The target was a DUF7710 domain-containing protein from Acinetobacter.

Target sequence: MNKNVYIFQGERAIFSSAVFSNIVQATEWIEKNNLSGILTEYILDYPVYDWAVDQGYFKPKSEIDCSSQFIGRFSSAYQKHWHYIDGKIEQE

Starting nanobody, numbered sequentially along its chain: DVQLVESGGGLVNPGGSLRLSCAASGRTSNIYAMGWFRQAPGKEREFVVAIDWFGGTNDAVSLEGRFTISRDNAKNTVYLQINSLRPEDTAVYYCASLSFGIGDYYDDPEYYDYWGQGTLVTVSS

The predicted pose of the binder on its target:
Amino acid sequence: MNKNVYIFQGERAIFSSAVFSNIVQATEWIEKNNLSGILTEYILDYPVYDWAVDQGYFKPKSEIDCSSQFIGRFSSAYQKHWHYIDGKIEQE
Amino acid sequence: DVQLVESGGGLVNPGGSLRLSCAASGRTSNIYAMGWFRQAPGKEREFVVAIDWFGGTNDAVSLEGRFTISRDNAKNTVYLQINSLRPEDTAVYYCASLSFGIGDYYDDPEYYDYWGQGTLVTVSS
Repeated sequence: MNKNVYIFQGERAIFSSAVFSNIVQATEWIEKNNLSGILTEYILDYPVYDWAVDQGYFKPKSEIDCSSQFIGRFSSAYQKHWHYIDGKIEQE
Repeated sequence: DVQLVESGGGLVNPGGSLRLSCAASGRTSNIYAMGWFRQAPGKEREFVVAIDWFGGTNDAVSLEGRFTISRDNAKNTVYLQINSLRPEDTAVYYCASLSFGIGDYYDDPEYYDYWGQGTLVTVSS
């Protein structure tokens, strides 16, 4: 049974700036500081590529789609995520 | 499922400008990136430009920066601004959407999940 975590990456940031176990704490922190960026839900210990393939959200078609560079750089819009501008959520 | 509808095509003089629109509806939260492709009569579909949900853009080098993509998230719409139009830009322009990213293959049409019907741009000779 895997726990969900919520990771915030600020607009134009190279690294994520916060990890939360609780979405309410994440939302309050983003709103309090008027932050802009994306809050994304991850399943702890479950890489996004593996999750996307297991769920059928991504179907590899070639050896390139299974390469280390592809796997390590993979991101998916099927993860739950929330866009923020100046502490206010945008329509998903 | 995502539906894409292009608009803004038409007849334009050489050297002119045109702005195309692509409105997305349906499960728009599943869009990672949107791109523009074009197809002239008798030619293969050609990549023009793409924009991801972080605002990152990638354009075809051969188009010399004459094509600019922008996005209005509130309207779930992307725009293609075409400047300094030439007769060889005459084509059907297609919008497409992609549900994942790895940073550098936005120019491969086989990775795009959904496509619009296209809008015709004609540049008079």

All structures and changes in binding described here were computed, not measured.

## Round 1: positions 99, 102 and 110

With leucine in place of Ser99, tyrosine in place of Ile102 and aspartate in place of Glu110, the binder ranked far lower than the starting design. These CDR3 residues had met the target at Ala77 and Tyr78, at Phe70, Arg73 and Phe74, and at Lys61, respectively. The variant could not be docked reliably, and no single edit could be blamed.

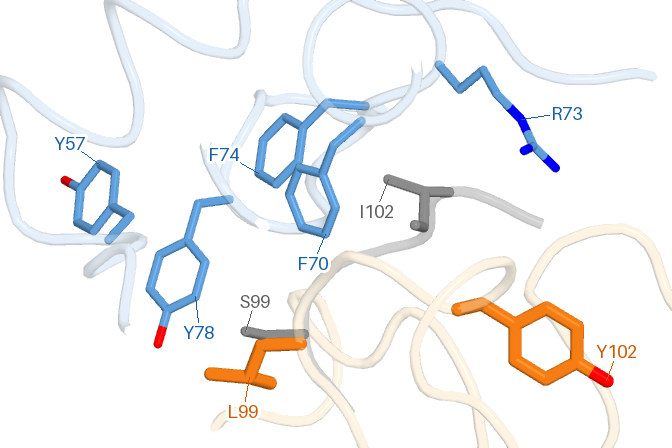
Leucine at 99 and tyrosine at 102, overlaid on the earlier pose near target Phe70, Arg73 and Tyr78, with old side chains gray, new ones orange and target residues blue. Here and below, any dashes link polar atoms that lie close in one sampled model; some don't hold up in repeat predictions, and the text doesn't count them.

## Round 2: positions 32 and 104

Isoleucine in place of Tyr32 and glycine in place of Asp104 gave a large predicted loss. In CDR1, Tyr32 had packed against and hydrogen-bonded to target Ser75, while Asp104 in CDR3 only grazed target Arg73. Isoleucine has no side-chain group for hydrogen bonding, but without a dependable pose the cause remained open.

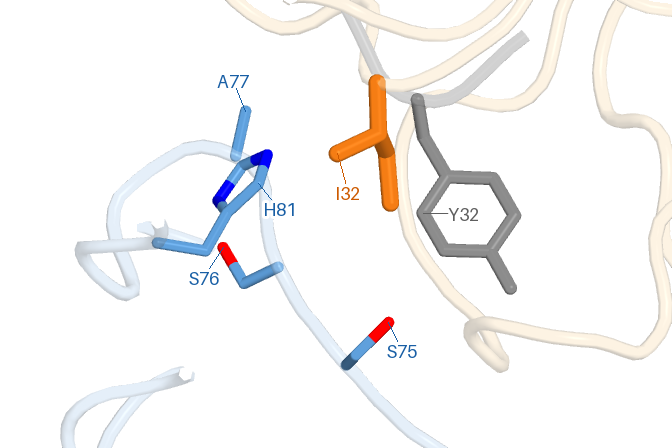
Isoleucine in place of Tyr32, near target Ser75, Ser76 and Ala77.

## Round 3: position 101

Leucine in place of Gly101 sharply reduced predicted binding. The glycine had paired its backbone with that of target Ser75, and the variant had no convincing binding mode. This close approach probably left little room for a side chain, or required a backbone shape that suits glycine.

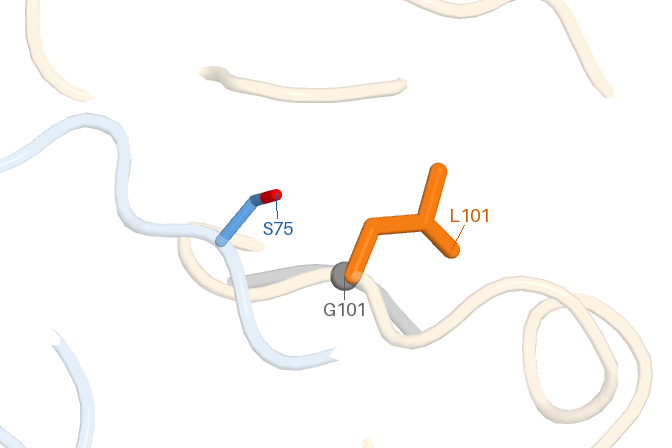
Leucine in place of Gly101, beside target Ser75.

## Round 4: positions 99 and 101

A variant with phenylalanine in place of Ser99 and glutamine in place of Gly101 ranked far lower, and its placement was uncertain. Both original residues had made backbone hydrogen bonds, to target Ala77 and Ser75 respectively. The previous round suggested that losing the glycine could have been enough. The starting design remained the running best.

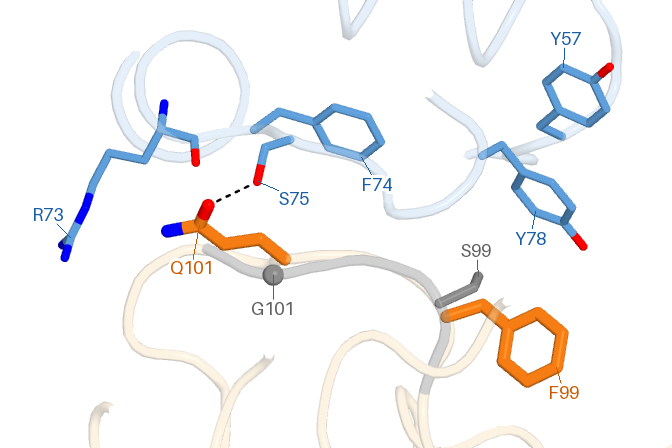
Phenylalanine at 99 and glutamine at 101, near target Phe74, Ser75 and Tyr78.

## Round 5: position 100

Glutamine in place of Phe100 improved predicted binding and was carried forward. The phenylalanine had lain against target Phe58, Phe70 and Phe74. Glutamine gave up Phe70, added packing with Ser76 and Tyr78, and hydrogen-bonded to Ser76 and the backbone of Tyr57. Binder Tyr105 and Tyr111 also picked up target Ile64 and Phe58, respectively. Although lined with aromatic rings, this site apparently held polar groups that an amide could satisfy and a phenyl ring could not.

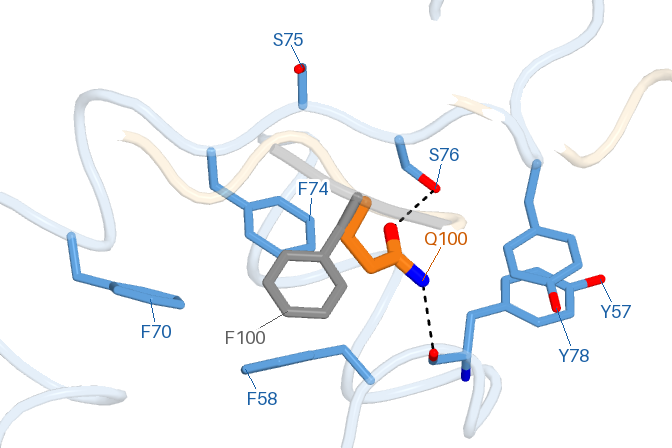
Glutamine in place of Phe100, among target Tyr57, Phe58, Phe74 and Ser76.

## Round 6: position 53

Predicted binding was essentially unchanged with lysine in place of Trp53, and the edit was not kept. This CDR2 position traded packing on target His83 for a hydrogen bond to target His81. The new polar contact may have roughly offset the loss of the ring.

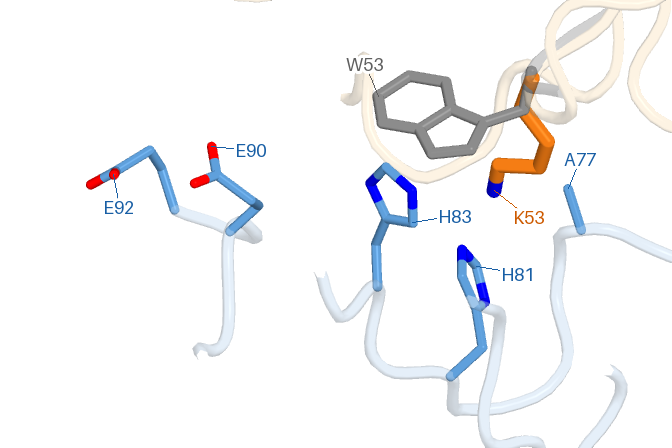
Lysine in place of Trp53, near target His81 and His83.

## Round 7: positions 30, 58 and 102

Histidine in place of Asn30, leucine in place of Asn58 and valine in place of Ile102 together ranked higher, giving a new running best. Binder position 30 in CDR1 still rested on target Tyr78, position 102 still rested on target Phe70, and position 58 in CDR2 made no lasting contact in either form. Binder Gln100 actually lost its packing on target Phe58 and Tyr78, so the contacts did not explain the predicted gain.

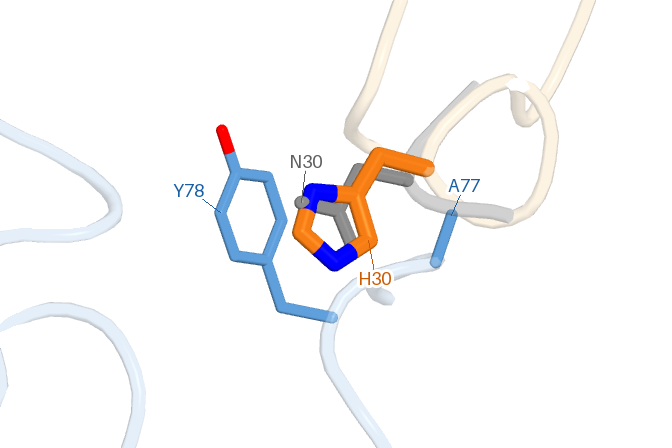
Histidine in place of Asn30, near target Ala77 and Tyr78.

## Round 8: position 111

Leucine in place of Tyr111 ranked about level with the running best and was not adopted. The CDR3 tyrosine had packed against target Phe58, Asp65 and Phe70 and hydrogen-bonded to Asp65. Leucine retained only Phe70, while binder Tyr32 and Trp53 gained packing elsewhere. The bond to Asp65 thus appeared dispensable in this setting.

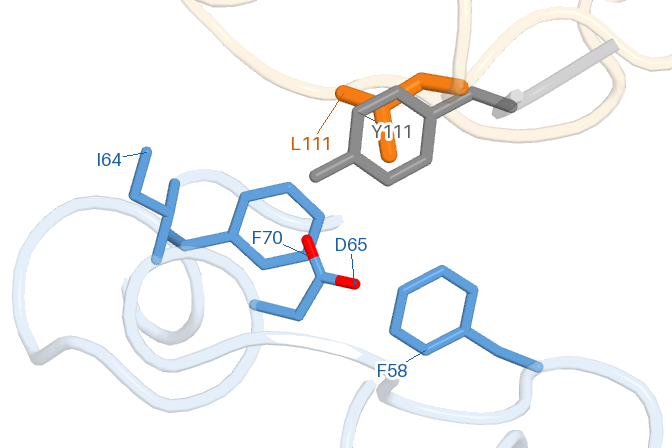
Leucine in place of Tyr111, near target Phe58, Asp65 and Phe70.

## Round 9: positions 101 and 104

A large predicted loss followed methionine in place of Gly101 and asparagine in place of Asp104. Methionine preserved the backbone bond to target Ser75 and packed against that residue. Asp104 had by now formed a salt bridge with target Arg73, whereas the neutral asparagine only brushed Arg73 and Gln69. The missing charge, the missing glycine or both could have been responsible.

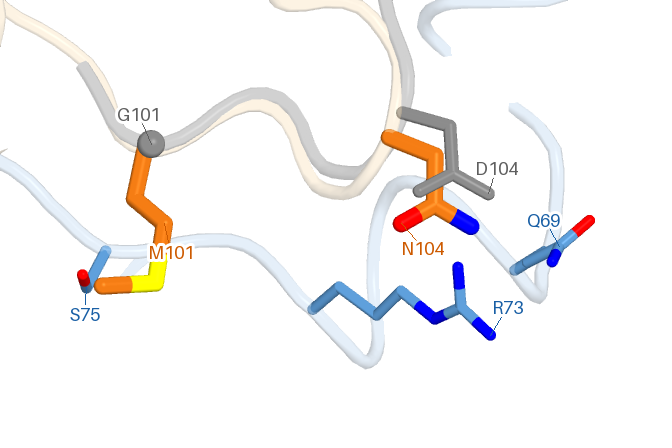
Methionine at 101 and asparagine at 104, near target Gln69, Arg73 and Ser75.

## Round 10: position 32

Arginine in place of Tyr32 reduced predicted binding. In the running best, the tyrosine only skimmed target Ser75 and Ala77, while arginine packed on Ser75 and hydrogen-bonded to it. Binder Thr28 and Phe54 also gained contacts, although binder Tyr111 lost target Phe58. The added contacts gave no clear reason for the lower rank, though a flexible, charged chain may suit this uncharged patch less well than a ring.

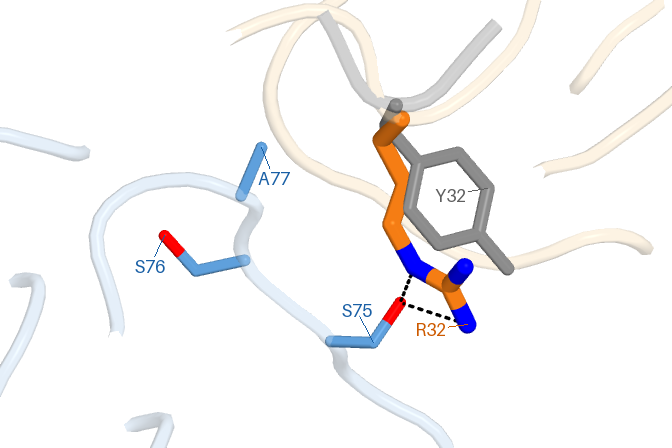
Arginine in place of Tyr32, beside target Ser75, Ser76 and Ala77.

## Round 11: positions 99 and 103

With arginine in place of Ser99 and valine in place of Gly103, the design ranked far lower. Arginine kept the backbone bond to target Ala77 and the packing on Tyr78, and added a hydrogen bond to Tyr78. Position 103 stayed at the fringe of target Arg73. These contacts did not account for the result, which might have reflected strain from enlarging small residues in CDR3.

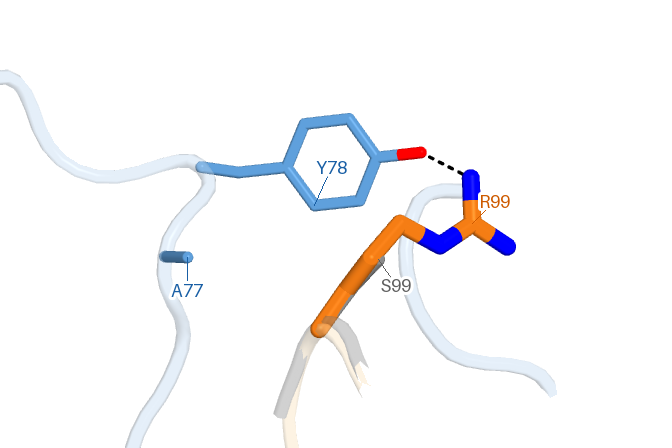
Arginine in place of Ser99, beside target Ala77 and Tyr78.

## Round 12: positions 28 and 101

Predicted binding fell steeply with tyrosine in place of Thr28 and glutamine in place of Gly101. The CDR1 tyrosine reached target Glu92, where threonine had made no stable contact. Glutamine kept the backbone bond to target Ser75 and added packing and further hydrogen bonding there. The edits were not separated, but the result matched every earlier replacement of Gly101, suggesting that extra contact could not repay the loss of glycine.

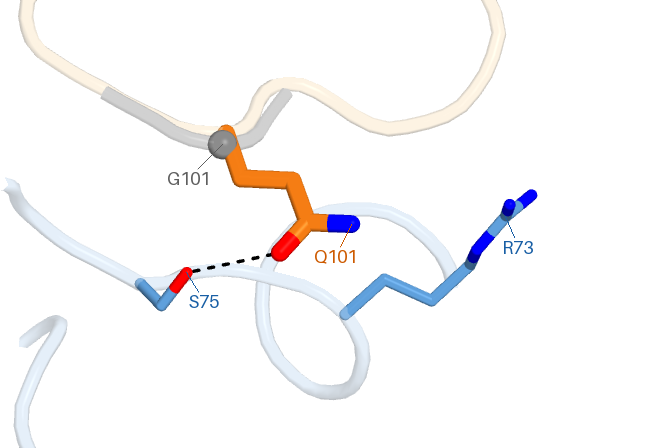
Glutamine in place of Gly101, near target Arg73 and Ser75.

## Round 13: position 53

Arginine in place of Trp53 produced a predicted loss. It exchanged the tryptophan's packing on target His83 for packing on Ile38 and His81 and a hydrogen bond to His81, and binder Tyr111 lost target Phe58. Lysine had also bonded to His81 without penalty in an earlier design, so neither positive charge nor removal of the ring alone explained the difference.

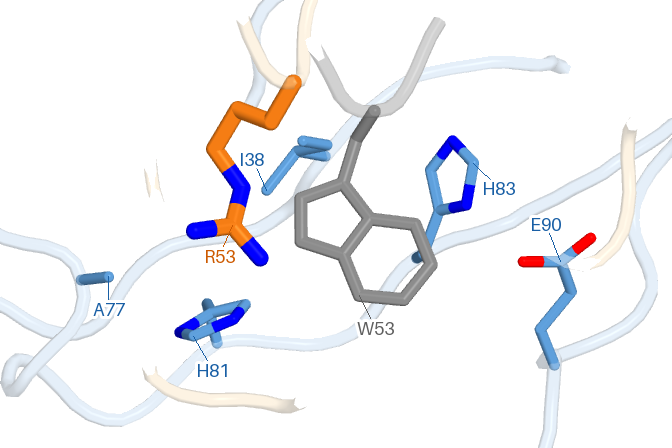
Arginine in place of Trp53, near target Ile38, His81 and His83.

## Round 14: positions 29, 111 and 114

Histidine in place of Ser29, proline in place of Tyr111 and tryptophan in place of Tyr114 ranked far below the running best. Position 29 in CDR1 kept its backbone hydrogen bond to target His81, and position 114 in CDR3 remained barely within reach of target Tyr78. Proline lost the tyrosine's contacts with target Phe58, Asp65 and Phe70. Since leucine had been tolerated there, losing Phe70 as well or constraining the backbone were plausible causes, although neither was isolated.

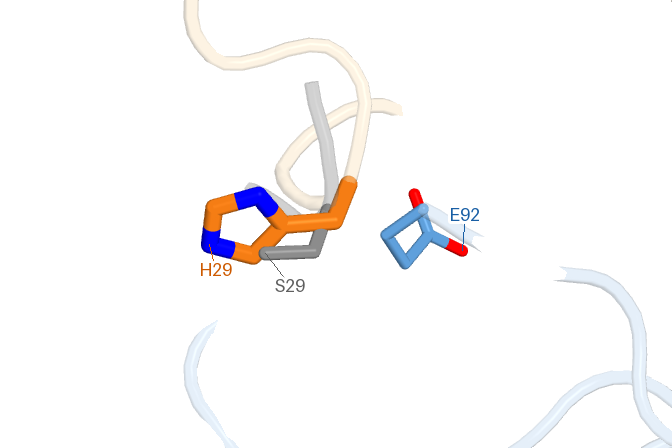
Histidine in place of Ser29, near target Glu92.

## Round 15: positions 56 and 98

Phenylalanine in place of Gly56 and alanine in place of Leu98 brought a predicted gain, and both entered the running best. The glycine in CDR2 had made no sustained contact, whereas the ring lay across target Arg12, Ala13 and Ile14. Position 98 in CDR3 stayed off the target, while binder Tyr32 gained packing on target Ser75, Ser76 and Ala77. Covering a largely nonpolar loop surface was a likely benefit, but the smaller residue at 98 may also have helped the binder's loops settle.

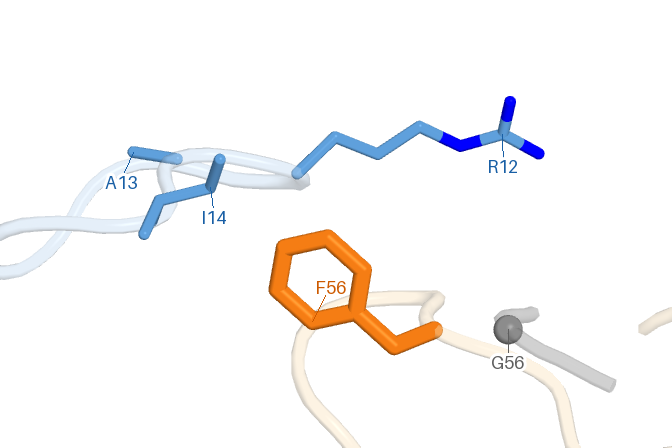
Phenylalanine in place of Gly56, against target Arg12, Ala13 and Ile14.

## Round 16: positions 54, 105 and 111

Predicted binding was greatly reduced by glutamine in place of Phe54, aspartate in place of Tyr105 and leucine in place of Tyr111. In CDR2, glutamine still packed on target Gln9 and Ile38 and hydrogen-bonded to Gln9, but the backbone bond to Arg12 disappeared. Aspartate traded packing on target Ile64, Phe70 and Arg73 for a salt bridge to Arg73, and leucine lost hold of target Asp65 and Phe70. Binder Ser29 and Tyr32 also lost hydrogen bonds. The new polar contacts apparently could not compensate for removing these rings together.

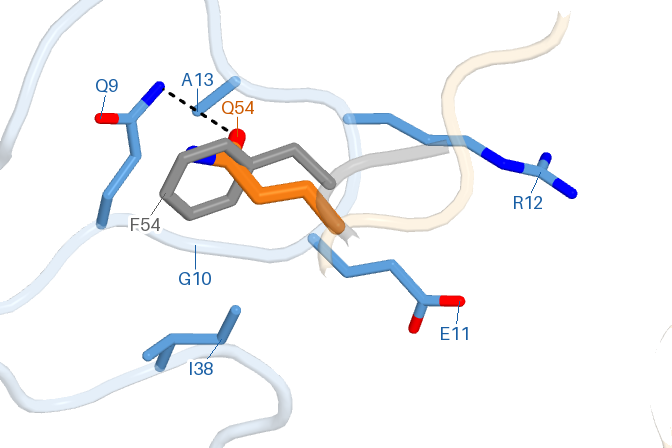
Glutamine in place of Phe54, near target Gln9, Arg12 and Ile38.

## Round 17: positions 32, 54 and 100

The combination of asparagine in place of Tyr32, alanine in place of Phe54 and arginine in place of Gln100 ranked far lower. Asparagine replaced broad contact with target Ser75, Ser76 and Ala77 by a hydrogen bond to the Ala77 backbone. Alanine lost target Gln9 and Arg12 and scarcely reached Ile38, and arginine lost the glutamine's hydrogen bonds to target Tyr57 and Ser76. The binder shifted on the target, probably because several anchors had weakened at once.

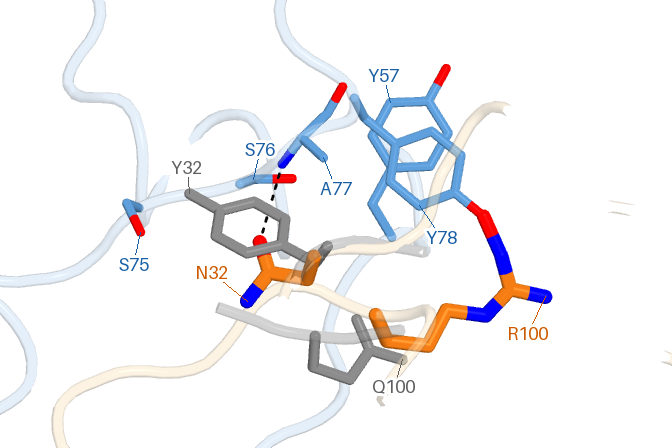
Arginine at 100 and asparagine at 32 near target Tyr57, Ser76 and Ala77, with the old binder overlaid on the new pose.

## The final design

The design from round 15 was the best overall and ranked far higher than the start, with a confidently predicted interface. It carried His30, Phe56, Leu58, Ala98, Gln100 and Val102.

Final sequence: DVQLVESGGGLVNPGGSLRLSCAASGRTSHIYAMGWFRQAPGKEREFVVAIDWFGFTLDAVSLEGRFTISRDNAKNTVYLQINSLRPEDTAVYYCASASQGVGDYYDDPEYYDYWGQGTLVTVSS

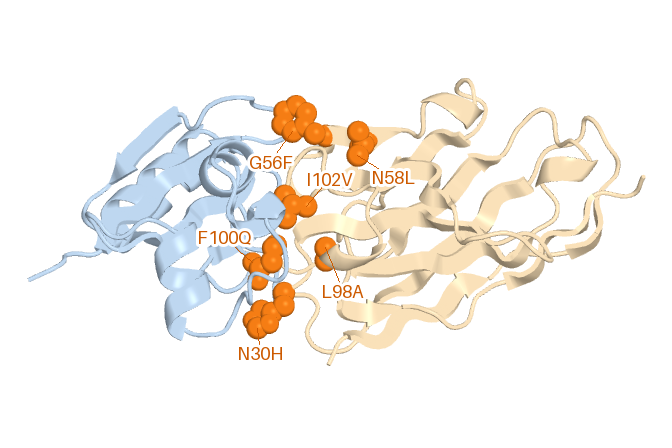
The final complex, with the target pale blue, the binder pale orange and side chains that differ from the start as orange spheres.

## What the predictions favored

The interface centered on CDR3 running along the target loop from Phe74 to Tyr78, with binder Ser99 and Gly101 pairing their backbones with target Ala77 and Ser75. The predictions favored glycine at 101 and, less certainly, a small residue at 99, which was never edited alone. Between them, glutamine at 100 supplied an amide for target Ser76 and the Tyr57 backbone, and gave the only predicted gain traceable to a single edit.

Around this core, the higher-ranking designs covered the target with rings and nonpolar side chains. Binder Val102, Tyr105 and Tyr111 met target Phe70, Tyr32 lay along target Ser75 to Ala77, and His30 rested on target Tyr78. In CDR2, Phe54 covered target Gln9 and Ile38, and Phe56 covered target Arg12 to Ile14. Binder Asp104 and framework Arg71 formed salt bridges with target Arg73 and Glu11, respectively, although their individual value was not established. Lysine at 53 and leucine at 111 were each tolerated alone.

The predictions argued against any enlargement of Gly101 that was tried, against arginine at 32 or 53, and against stripping several aromatic contacts at once. Added hydrogen bonds alone were a poor guide, since several variants gained them and still ranked lower.